The target is the anaerobic ribonucleoside-triphosphate reductase-activating protein from Gammaproteobacteria, and the binder is a nanobody.

Target sequence: MNYMTYNPVDFINGEGTRCSIFVSGCEHHCHKCFNAKSFPFDAGSEFNSEIEKTIINDLTDTRIKRNGLSILGGEPLHPKNLNSVLKLVKRVRSESPQSDIWLWTGYRLEELEKEQLEVVNYLDVLIDGKFDHKLADPSLKWRGSSNQRVIYLK

Starting nanobody: QVQLQESGGGLVQAGGSLRLSCAASGQTFSILTMGWFRQAPGKEREFVALILLRINVAYYADSVQGRFTISRDNAETTVYLQMNSLKPEDTAVYYCAASTRVVFSDPDDYDYWGQGTQVTVSS

This is the structural model for those sequences.
Amino acid sequence: MNYMTYNPVDFINGEGTRCSIFVSGCEHHCHKCFNAKSFPFDAGSEFNSEIEKTIINDLTDTRIKRNGLSILGGEPLHPKNLNSVLKLVKRVRSESPQSDIWLWTGYRLEELEKEQLEVVNYLDVLIDGKFDHKLADPSLKWRGSSNQRVIYLK
Amino acid sequence: QVQLQESGGGLVQAGGSLRLSCAASGQTFSILTMGWFRQAPGKEREFVALILLRINVAYYADSVQGRFTISRDNAETTVYLQMNSLKPEDTAVYYCAASTRVVFSDPDDYDYWGQGTQVTVSS
């Protein structure tokens, strides 16, 4: 898996102060999406043990208290990203159990397969659904369109 | 621990209706999925319906689509199965099941089970 951006301090992508990681790779709507730079699965930087350790160190750093981790970007639940995302959420639960975990997906919860649901079952909050410009509402929190859902799992 | 208690089974004539209830007790705040399965004599336990409690979305087996409705009580962790236009082939023991995960039609993914309630549909 690759990632476009890691933010060690993020105030806008979920509740409270967060770490956020924007994964690379998406197949949802290539001709409709503005950010084609994130669509290639080999775009950005390699997600390896160094960045994974950095995320854990930042989540456990008491000098900047964080509510948890946000996983966004391309498609975190895409089969090509799934093993790396699963490993990350497992490690967060093991090494930083007080951190919550938020994830954004263009899939809907109802269409996820068992392997994708394994990741979902580590989350506190799932934001699901594709952005739909016909349903855009700038007053919505953490989502751009009213067809998307904020699903509290914990 | 979660405990499930079914009620509402019985004998009904073909074309009739029954409403099953499943009351969950114990640590129910952690339940994400509740469902109904059934087992006829000599057959494997089969999926009937489920509800994803956080989003209130229901799924049905093809054999019951349009005839059965799963619903929930907003105030309690109680799930209902309204069974309309009943057929003799609906005769089975009906089981309530629950999971603390988001799961679908695979009975092996459900952690908690009721004792079952008999539904008999006479021709």
């Amino acid at each position: 898996m690759n990632y476009m951006t890691y933010n060690p301090v993020d105030f806008i992508n979920g509740e409270g102060t967060r770490c956020s990681i924007f994964v690379s790779g998406c197949e949802h709507h290539c001709h409709k999406c503005f950010n084609a730079k994130s669509f290639p699965f080999d775009a950005g930087s390699e997600f390896n043990s160094e960045i994974e350790k950095t995320i854990i160190n930042d989540l456990t750093d008491t000098r900047i208290k964080r509510n948890g981790l946000s996983i966004l970007g391309g498609e975190p639940l895409h089969p090509k990203n799934l093993n790396s995302v699963l490993k990350l959420v497992k490690r967060v639960r093991s090494e930083s159990p007080q951190s919550d975990i938020w994830l954004w997906t263009g899939y809907r919860l109802e269409e996820l397969e068992k392997e994708q649901l394994e990741v979902v079952n580590y989350l506190d909050v799932l934001i699901d659904g594709k952005f739909d410009h016909k349903l855009a509402d700038p007053s919505l929190k953490w989502r751009g369109s009213s067809n998307q859902r904020v699903i509290y799992l914990k | 621990q979660v405990q499930l208690q079914e009620s509402g089974g019985g004998l009904v004539q073909a074309g009739g209706s029954l409403r099953l209830s499943c009351a969950a007790s114990g640590q129910t705040f952690s339940i994400l999925t509740m469902g109904w399965f059934r087992q006829a004599p000599g057959k494997e336990r089969e999926f009937v319906a489920l509800i994803l409690l956080r989003i209130n979305v229901a799924y049905y087996a093809d054999s019951v689509q349009g005839r059965f409705t799963i619903s929930r009580d907003n105030a309690e962790t109680t799930v209902y199965l309204q069974m309309n236009s009943l057929k003799p082939e609906d005769t089975a023991v009906y089981y309530c099941a629950a999971s603390t995960r988001v799961v679908f039609s695979d009975p092996d993914d459900y952690d908690y089970w009721g004792q079952g309630t008999q539904v008999t549909v006479s021709s």

The site combines a helical face (Leu109, Glu110, Lys114, Leu117, Asn121), a stretch of strand (Arg149, Ile151, Tyr152) and the loop residues Leu112 and Leu153. Nanobody numbering is sequential along the chain. All structures and outcomes here are computed, and none has been measured.

At the start, the nanobody's CDR2 sets Arg54 against Tyr152, Ile55 against Ile151 and Tyr59 against Glu110. CDR3 covers the helical face with Arg101, Val102 and Phe104, while Asp106 and Asp109 pair with Lys114. Every swap is made in the nanobody, on the best design so far, which I call the reference.

With Val57 to Ser, in CDR2, predicted binding is stronger than for the starting design. Valine grazes the target's Glu110 and Arg149. Serine grazes only Glu110, and the binder's Ile55 now rests against that glutamate too. A small polar side chain probably suits these charged neighbours and leaves Ile55 room to settle. This becomes the reference.

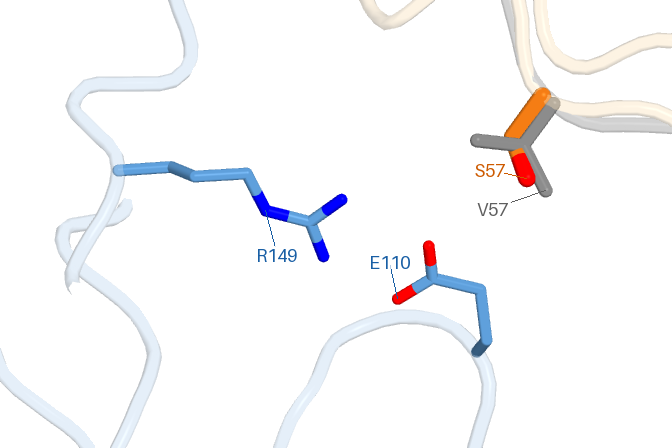
Val57 to Ser beside target Glu110 and Arg149, with the old side chain gray, the new one orange and target residues blue. Dashes in these pictures mark polar contacts in a single prediction; the text follows the consensus of the predictions, so the two can differ.

Under Arg101 to Leu, in CDR3, the modelled interaction is essentially unaffected. Either side chain lies against the target's Asn121, which suggests that the contact needs arginine's aliphatic stem more than its charge. The reference stays.

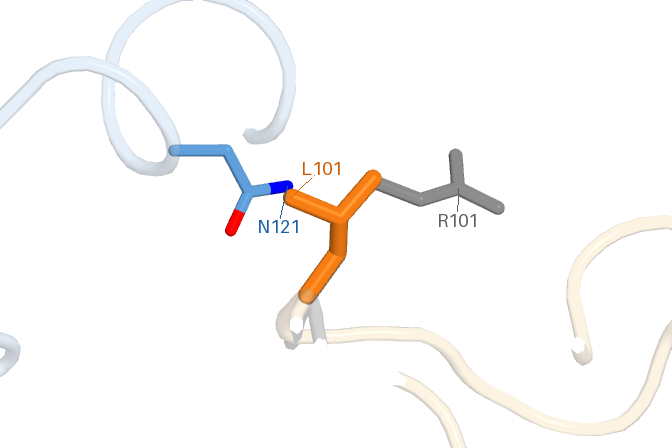
Arg101 to Leu, with target Asn121.

The computed effect of Asp106 to Glu, also in CDR3, is negligible. Aspartate forms a salt bridge with the target's Lys114, whereas the longer glutamate finds no lasting partner. Perhaps the binder's Asp109 is enough to satisfy the lysine. Aspartate is kept.

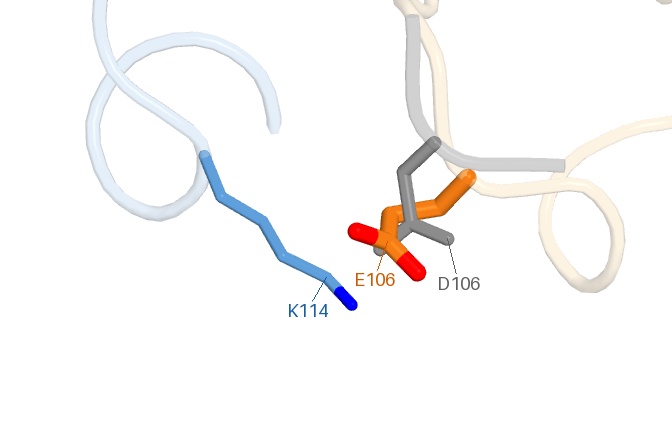
Asp106 to Glu, with target Lys114.

For Leu32 to Thr, in CDR1, predicted binding falls below the reference. Leucine brushes the target's Leu153, but the shorter, polar threonine loses touch, and the binder's Ile55 comes off Glu110. The leucine may both cover a hydrophobic edge and support CDR2, so it stays.

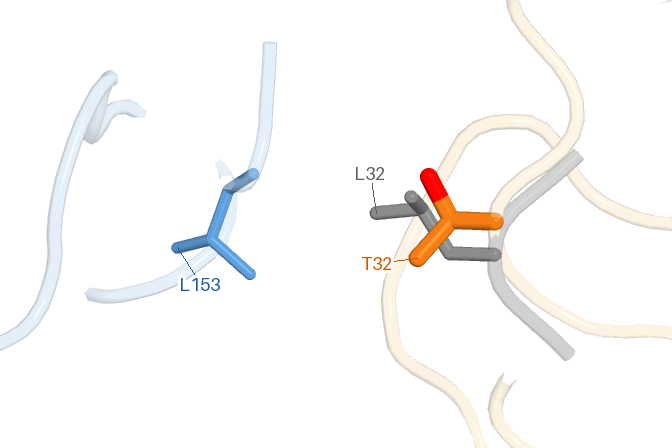
Leu32 to Thr, with target Leu153.

Tyr59 to His, in CDR2, is predicted to favour the interaction. In the reference, tyrosine only skims the target's Glu110, while histidine sits properly against it. A compact polar ring plausibly fits better beside a carboxylate, although no hydrogen bond is evident. This design, with Ser57 and His59, is the new reference.

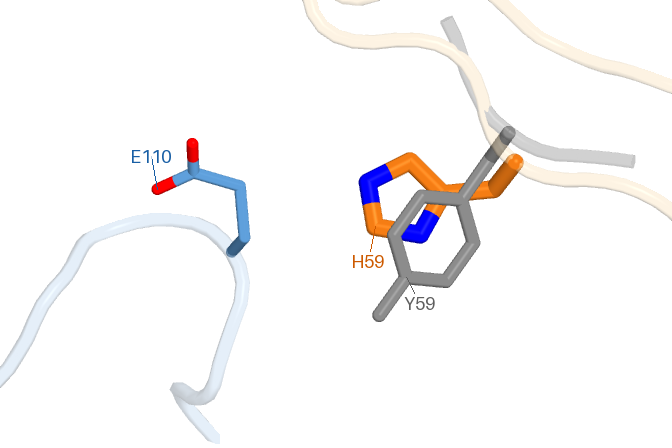
Tyr59 to His, with target Glu110.

Combining Arg101 to Leu with Phe104 to Leu in CDR3 improves computed engagement. Leu101 keeps the contact with the target's Asn121. Phe104 spans Glu110 and Leu117, whereas Leu104 rests on Leu117 alone, and the binder's Val102 leaves the target's Leu109. Since the swap at 101 made little difference by itself, I suspect 104, though this design cannot separate them. Both leucines go into the reference.

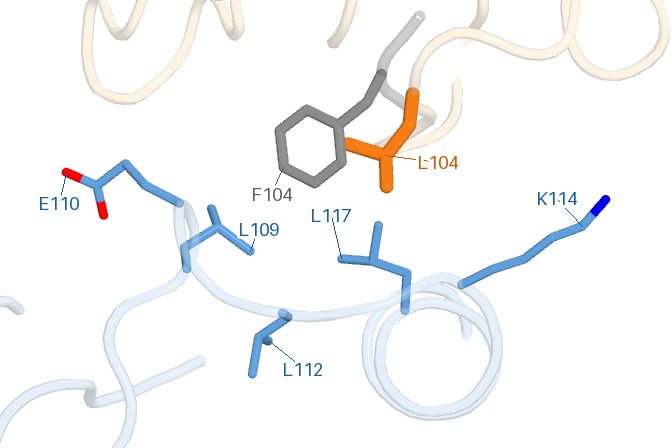
Phe104 to Leu, with target Leu109, Glu110, Leu112, Lys114 and Leu117.

With Leu101 to Ile, binding is predicted to be weaker than for the reference. Both isomers lie against the target's Asn121, so the contacts do not explain it. Branching next to the backbone, which neither leucine nor arginine has, may sit awkwardly in this loop. Leucine stays.

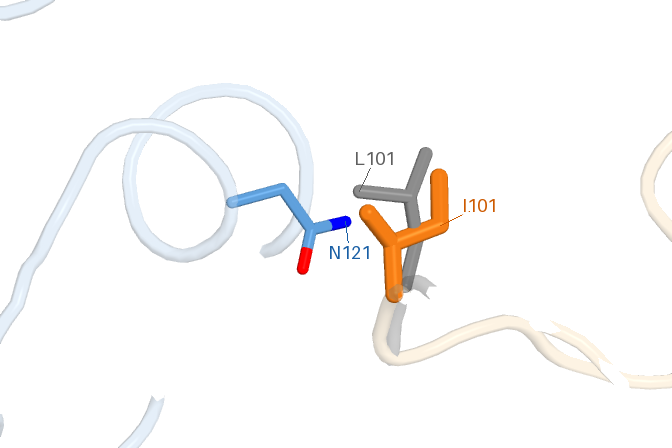
Leu101 to Ile, with target Asn121.

Under Ile31 to Leu, in CDR1, the modelled interaction is disfavoured. Isoleucine has no lasting contact, while leucine just reaches the target's Tyr152 and Lys154. The binder's Arg54, which in the reference hydrogen-bonds to the backbone of Tyr152, moves over to rest on Leu153 and bond to its backbone instead. His59 also leaves Glu110. The light new contact seems a poor trade for that rearrangement, and the swap is dropped.

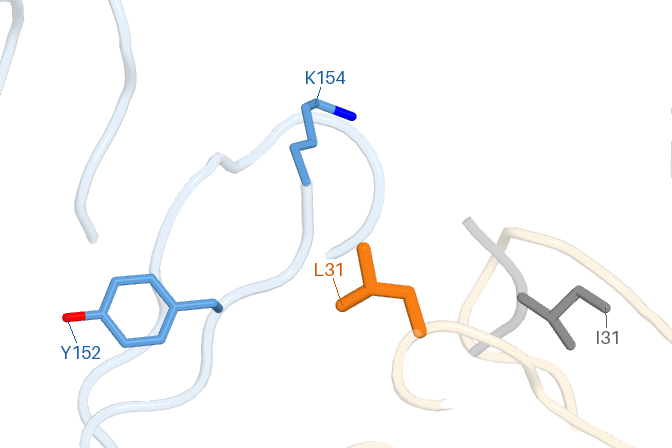
Ile31 to Leu, with target Tyr152 and Lys154 and the old binder laid onto the new pose.

Asp109 to Ser, in CDR3, reduces computed engagement. Short and neutral, serine cannot replace the salt bridge to the target's Lys114, and the bridge from the binder's Asp106 goes as well. Leaving the lysine without any acidic partner is the likely cost. Asp109 is retained.

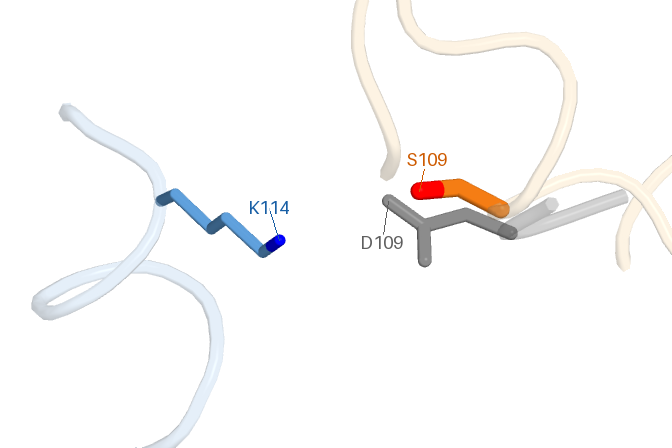
Asp109 to Ser, with target Lys114.

For Phe29 to Asp, in CDR1, predicted binding is level with the reference. Neither residue holds a contact with the target, which presumably explains why so drastic a change in chemistry passes unnoticed. The reference is unchanged.

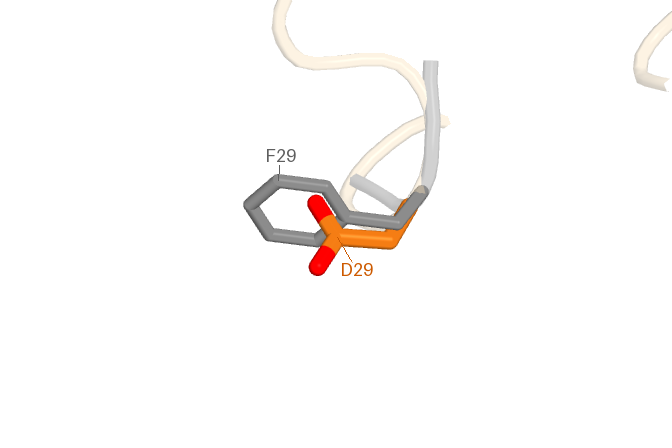
Phe29 to Asp, with no target residue close enough to be drawn.

Arg54 to Tyr, in CDR2, is predicted to disfavour the interaction strongly. Arginine hydrogen-bonds to the backbone of the target's Tyr152, but with tyrosine the complex cannot be placed reliably, so there are no new contacts to read. A rigid ring probably cannot stand in for a long, flexible donor at the strand. Arginine stays.

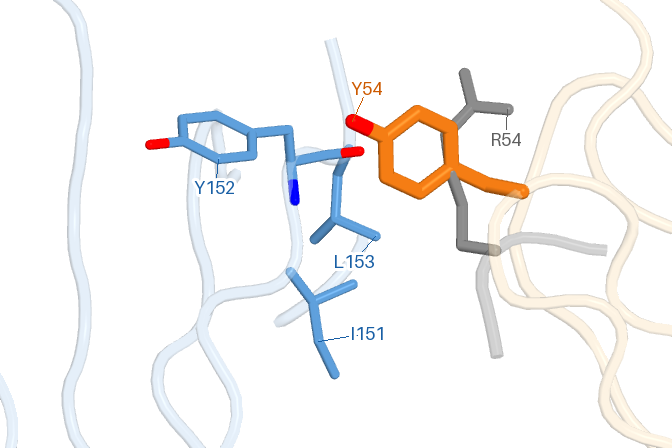
Arg54 to Tyr, with target Ile151, Tyr152 and Leu153.

Taking Leu104 to Phe, its original residue, lowers computed engagement. The ring adds the target's Glu110 to the Leu117 contact and Val102 regains Leu109, but the binder's Arg54 loses its hydrogen bond to Tyr152. The extra bulk may tilt CDR2 away from the strand. This isolates position 104 and supports crediting its leucine for the earlier gain, so Leu104 stays.

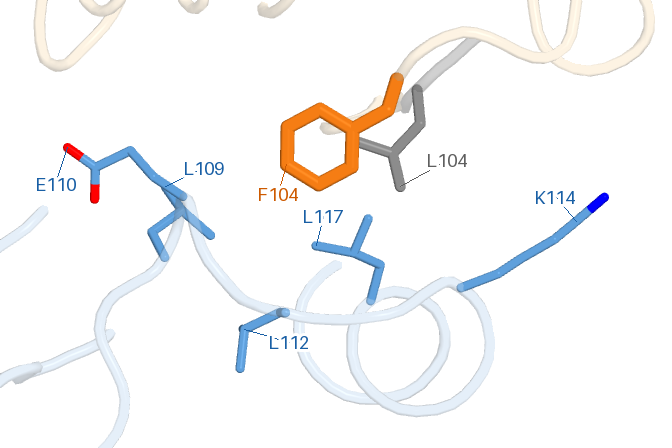
Leu104 to Phe, with target Leu109, Glu110, Leu112, Lys114 and Leu117.

With Phe29 to Asp and Ile31 to Leu together, predicted binding is about that of the reference. Neither position holds on to the target before or after, though the binder's His59 slips off Glu110. This time Leu31 does not reach the strand and Arg54 keeps its bond, which may be why the earlier penalty is absent. Neither swap is kept.

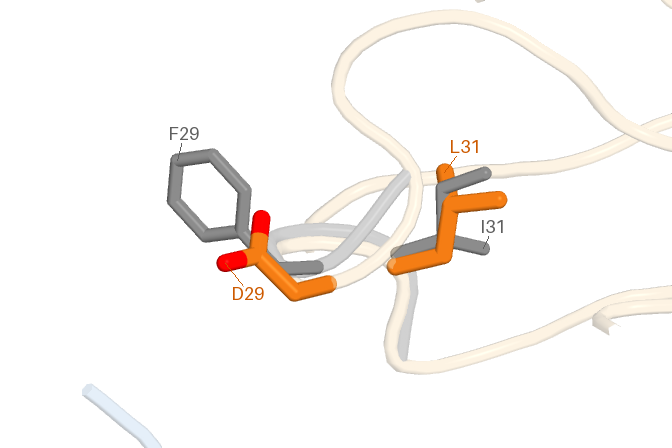
Phe29 to Asp and Ile31 to Leu, with no target residue close enough to be drawn.

Under Ile55 to Val, in CDR2, the modelled interaction is much the same. Isoleucine lies among the target's Leu109, Glu110, Arg149 and Ile151, and valine keeps all but Glu110. His59 also leaves that glutamate, while the binder's Leu52 moves onto Leu109. The smaller branched side chain apparently preserves the hydrophobic heart of this contact. Ile55 remains.

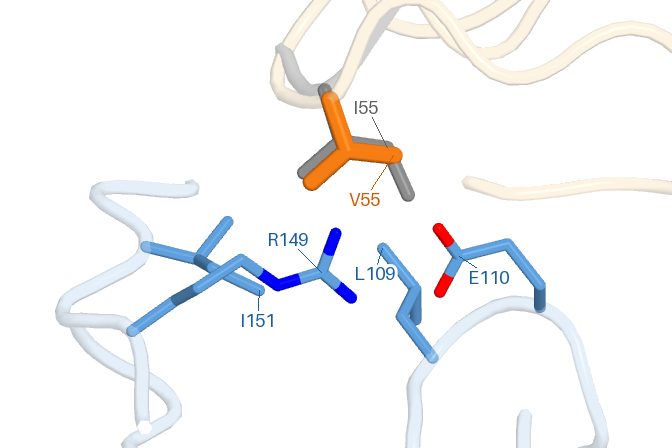
Ile55 to Val, with target Leu109, Glu110, Arg149 and Ile151.

Pairing Ile55 to Leu with Leu101 to Gln cuts computed engagement sharply. Leu55 holds the target's Arg149 and Ile151 but gives up Leu109 and Glu110, while Gln101 still lies against Asn121. The binder's Val102 shifts from Leu117 to Leu109, and Ser57 gains a hydrogen bond to Glu110. Disturbed hydrophobic packing could outweigh that bond, but I cannot assign the loss to either swap. Both are dropped.

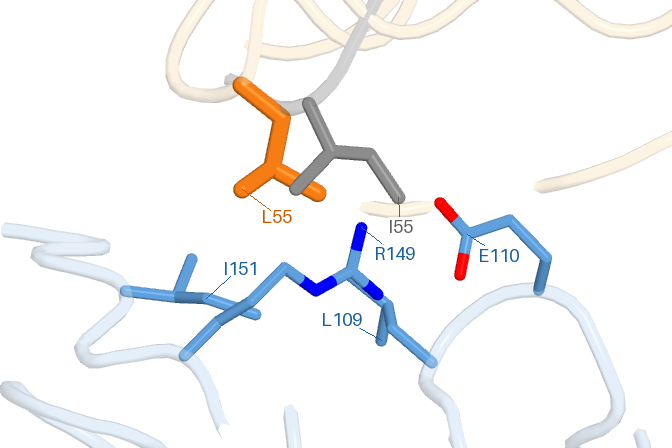
Ile55 to Leu, with target Leu109, Glu110, Arg149 and Ile151.

For Val102 to Pro, in CDR3, predicted binding is far below the reference. Valine rests on the target's Leu117 and hydrogen-bonds through its backbone to Asn121, whereas the proline design yields no trustworthy arrangement. Proline lacks an amide hydrogen and restricts the backbone, and either feature could undo that interaction. Valine stays.

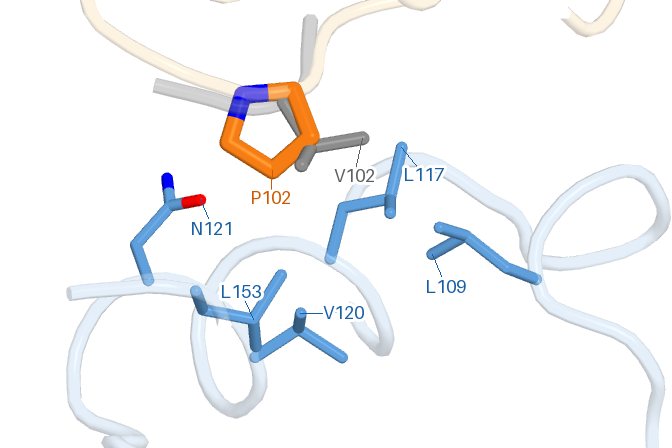
Val102 to Pro, with target Leu109, Leu117, Val120, Asn121 and Leu153.

Ile31 to Leu together with Asn56 to Asp is predicted to disfavour the interaction. Position 56, in CDR2, stays clear of the target either way. Leu31 again grazes the target's Tyr152 and Lys154, Arg54 trades the Tyr152 backbone for that of Leu153, and His59 leaves Glu110. This closely repeats Leu31 alone, making it the likelier cause. The reference stands.

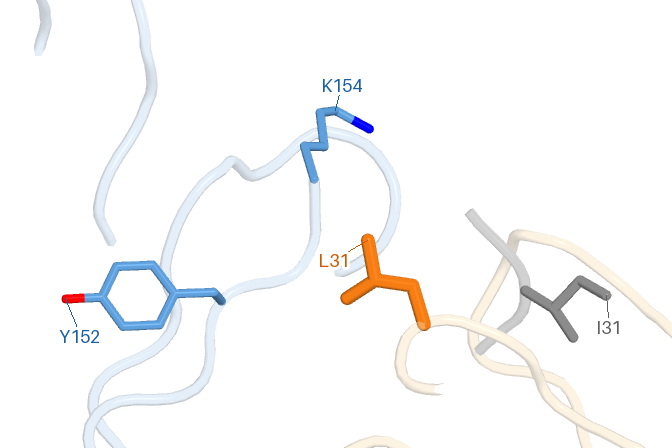
Ile31 to Leu, with target Tyr152 and Lys154 and the old binder laid onto the new pose.

The computed effect of Asn56 to Asp with Val103 to Thr is about neutral. Asp56 again finds no partner, while Thr103 in CDR3 lightly meets the target's Leu117, which valine did not. The binder's Val102 picks up Leu109, and Asp109 loses its salt bridge to Lys114. Asp106 keeps its own, which may limit the cost. Neither swap is adopted.

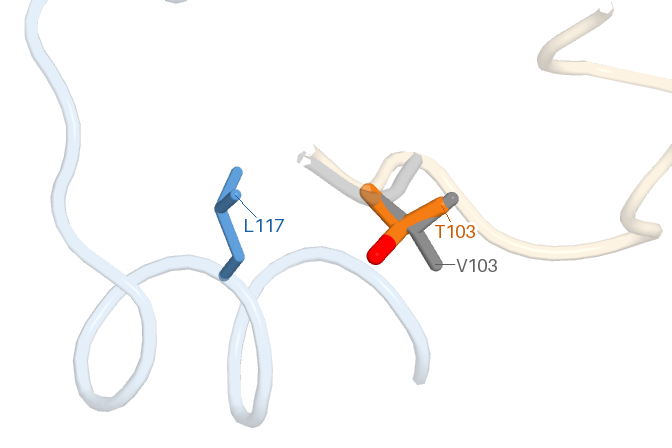
Val103 to Thr, with target Leu117.

The best design overall carries Val57 to Ser, Tyr59 to His, Arg101 to Leu and Phe104 to Leu. It is predicted to bind far better than the starting nanobody, with moderate confidence in the modelled interface.

Final nanobody: QVQLQESGGGLVQAGGSLRLSCAASGQTFSILTMGWFRQAPGKEREFVALILLRINSAHYADSVQGRFTISRDNAETTVYLQMNSLKPEDTAVYYCAASTLVVLSDPDDYDYWGQGTQVTVSS

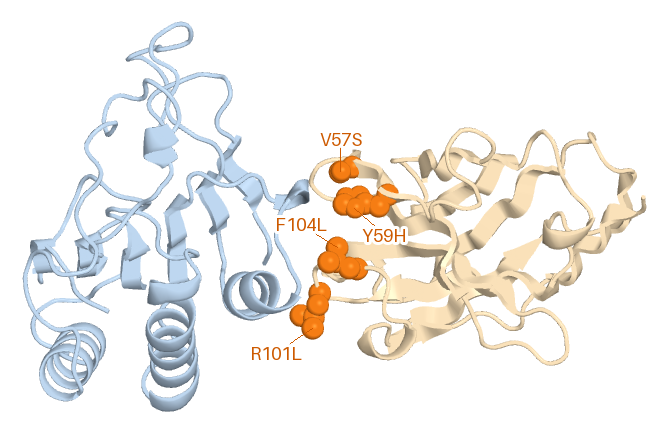
The whole final complex, with the target pale blue, the binder pale orange and the side chains that differ from the start as orange spheres.

On the strand side of this target, the predictions favour a binder whose Arg54 hydrogen-bonds to the backbone of Tyr152. Next to it they favour isoleucine or valine at 55, against the target's Leu109, Arg149 and Ile151. Beside Glu110, they prefer the smaller, polar Ser57 and His59 to the original residues.

On the helical face, they favour the binder's Val102 and Leu104 over the target's Leu117, with the backbone of 102 free to bond to Asn121. Leucine suits 101, as arginine did earlier. The target's Lys114 appears to need an acidic partner, best supplied by keeping Asp106 and Asp109. Binder positions 29, 56 and 103 look tolerant of the swaps tried.

The predictions argue most strongly against tyrosine at 54, proline at 102, and Leu55 combined with Gln101. They also disfavour Thr32, Ile101, Phe104, Ser109, and Leu31 where it displaces Arg54. Throughout, extra contact does not make up for losing the hydrogen bond to the Tyr152 backbone.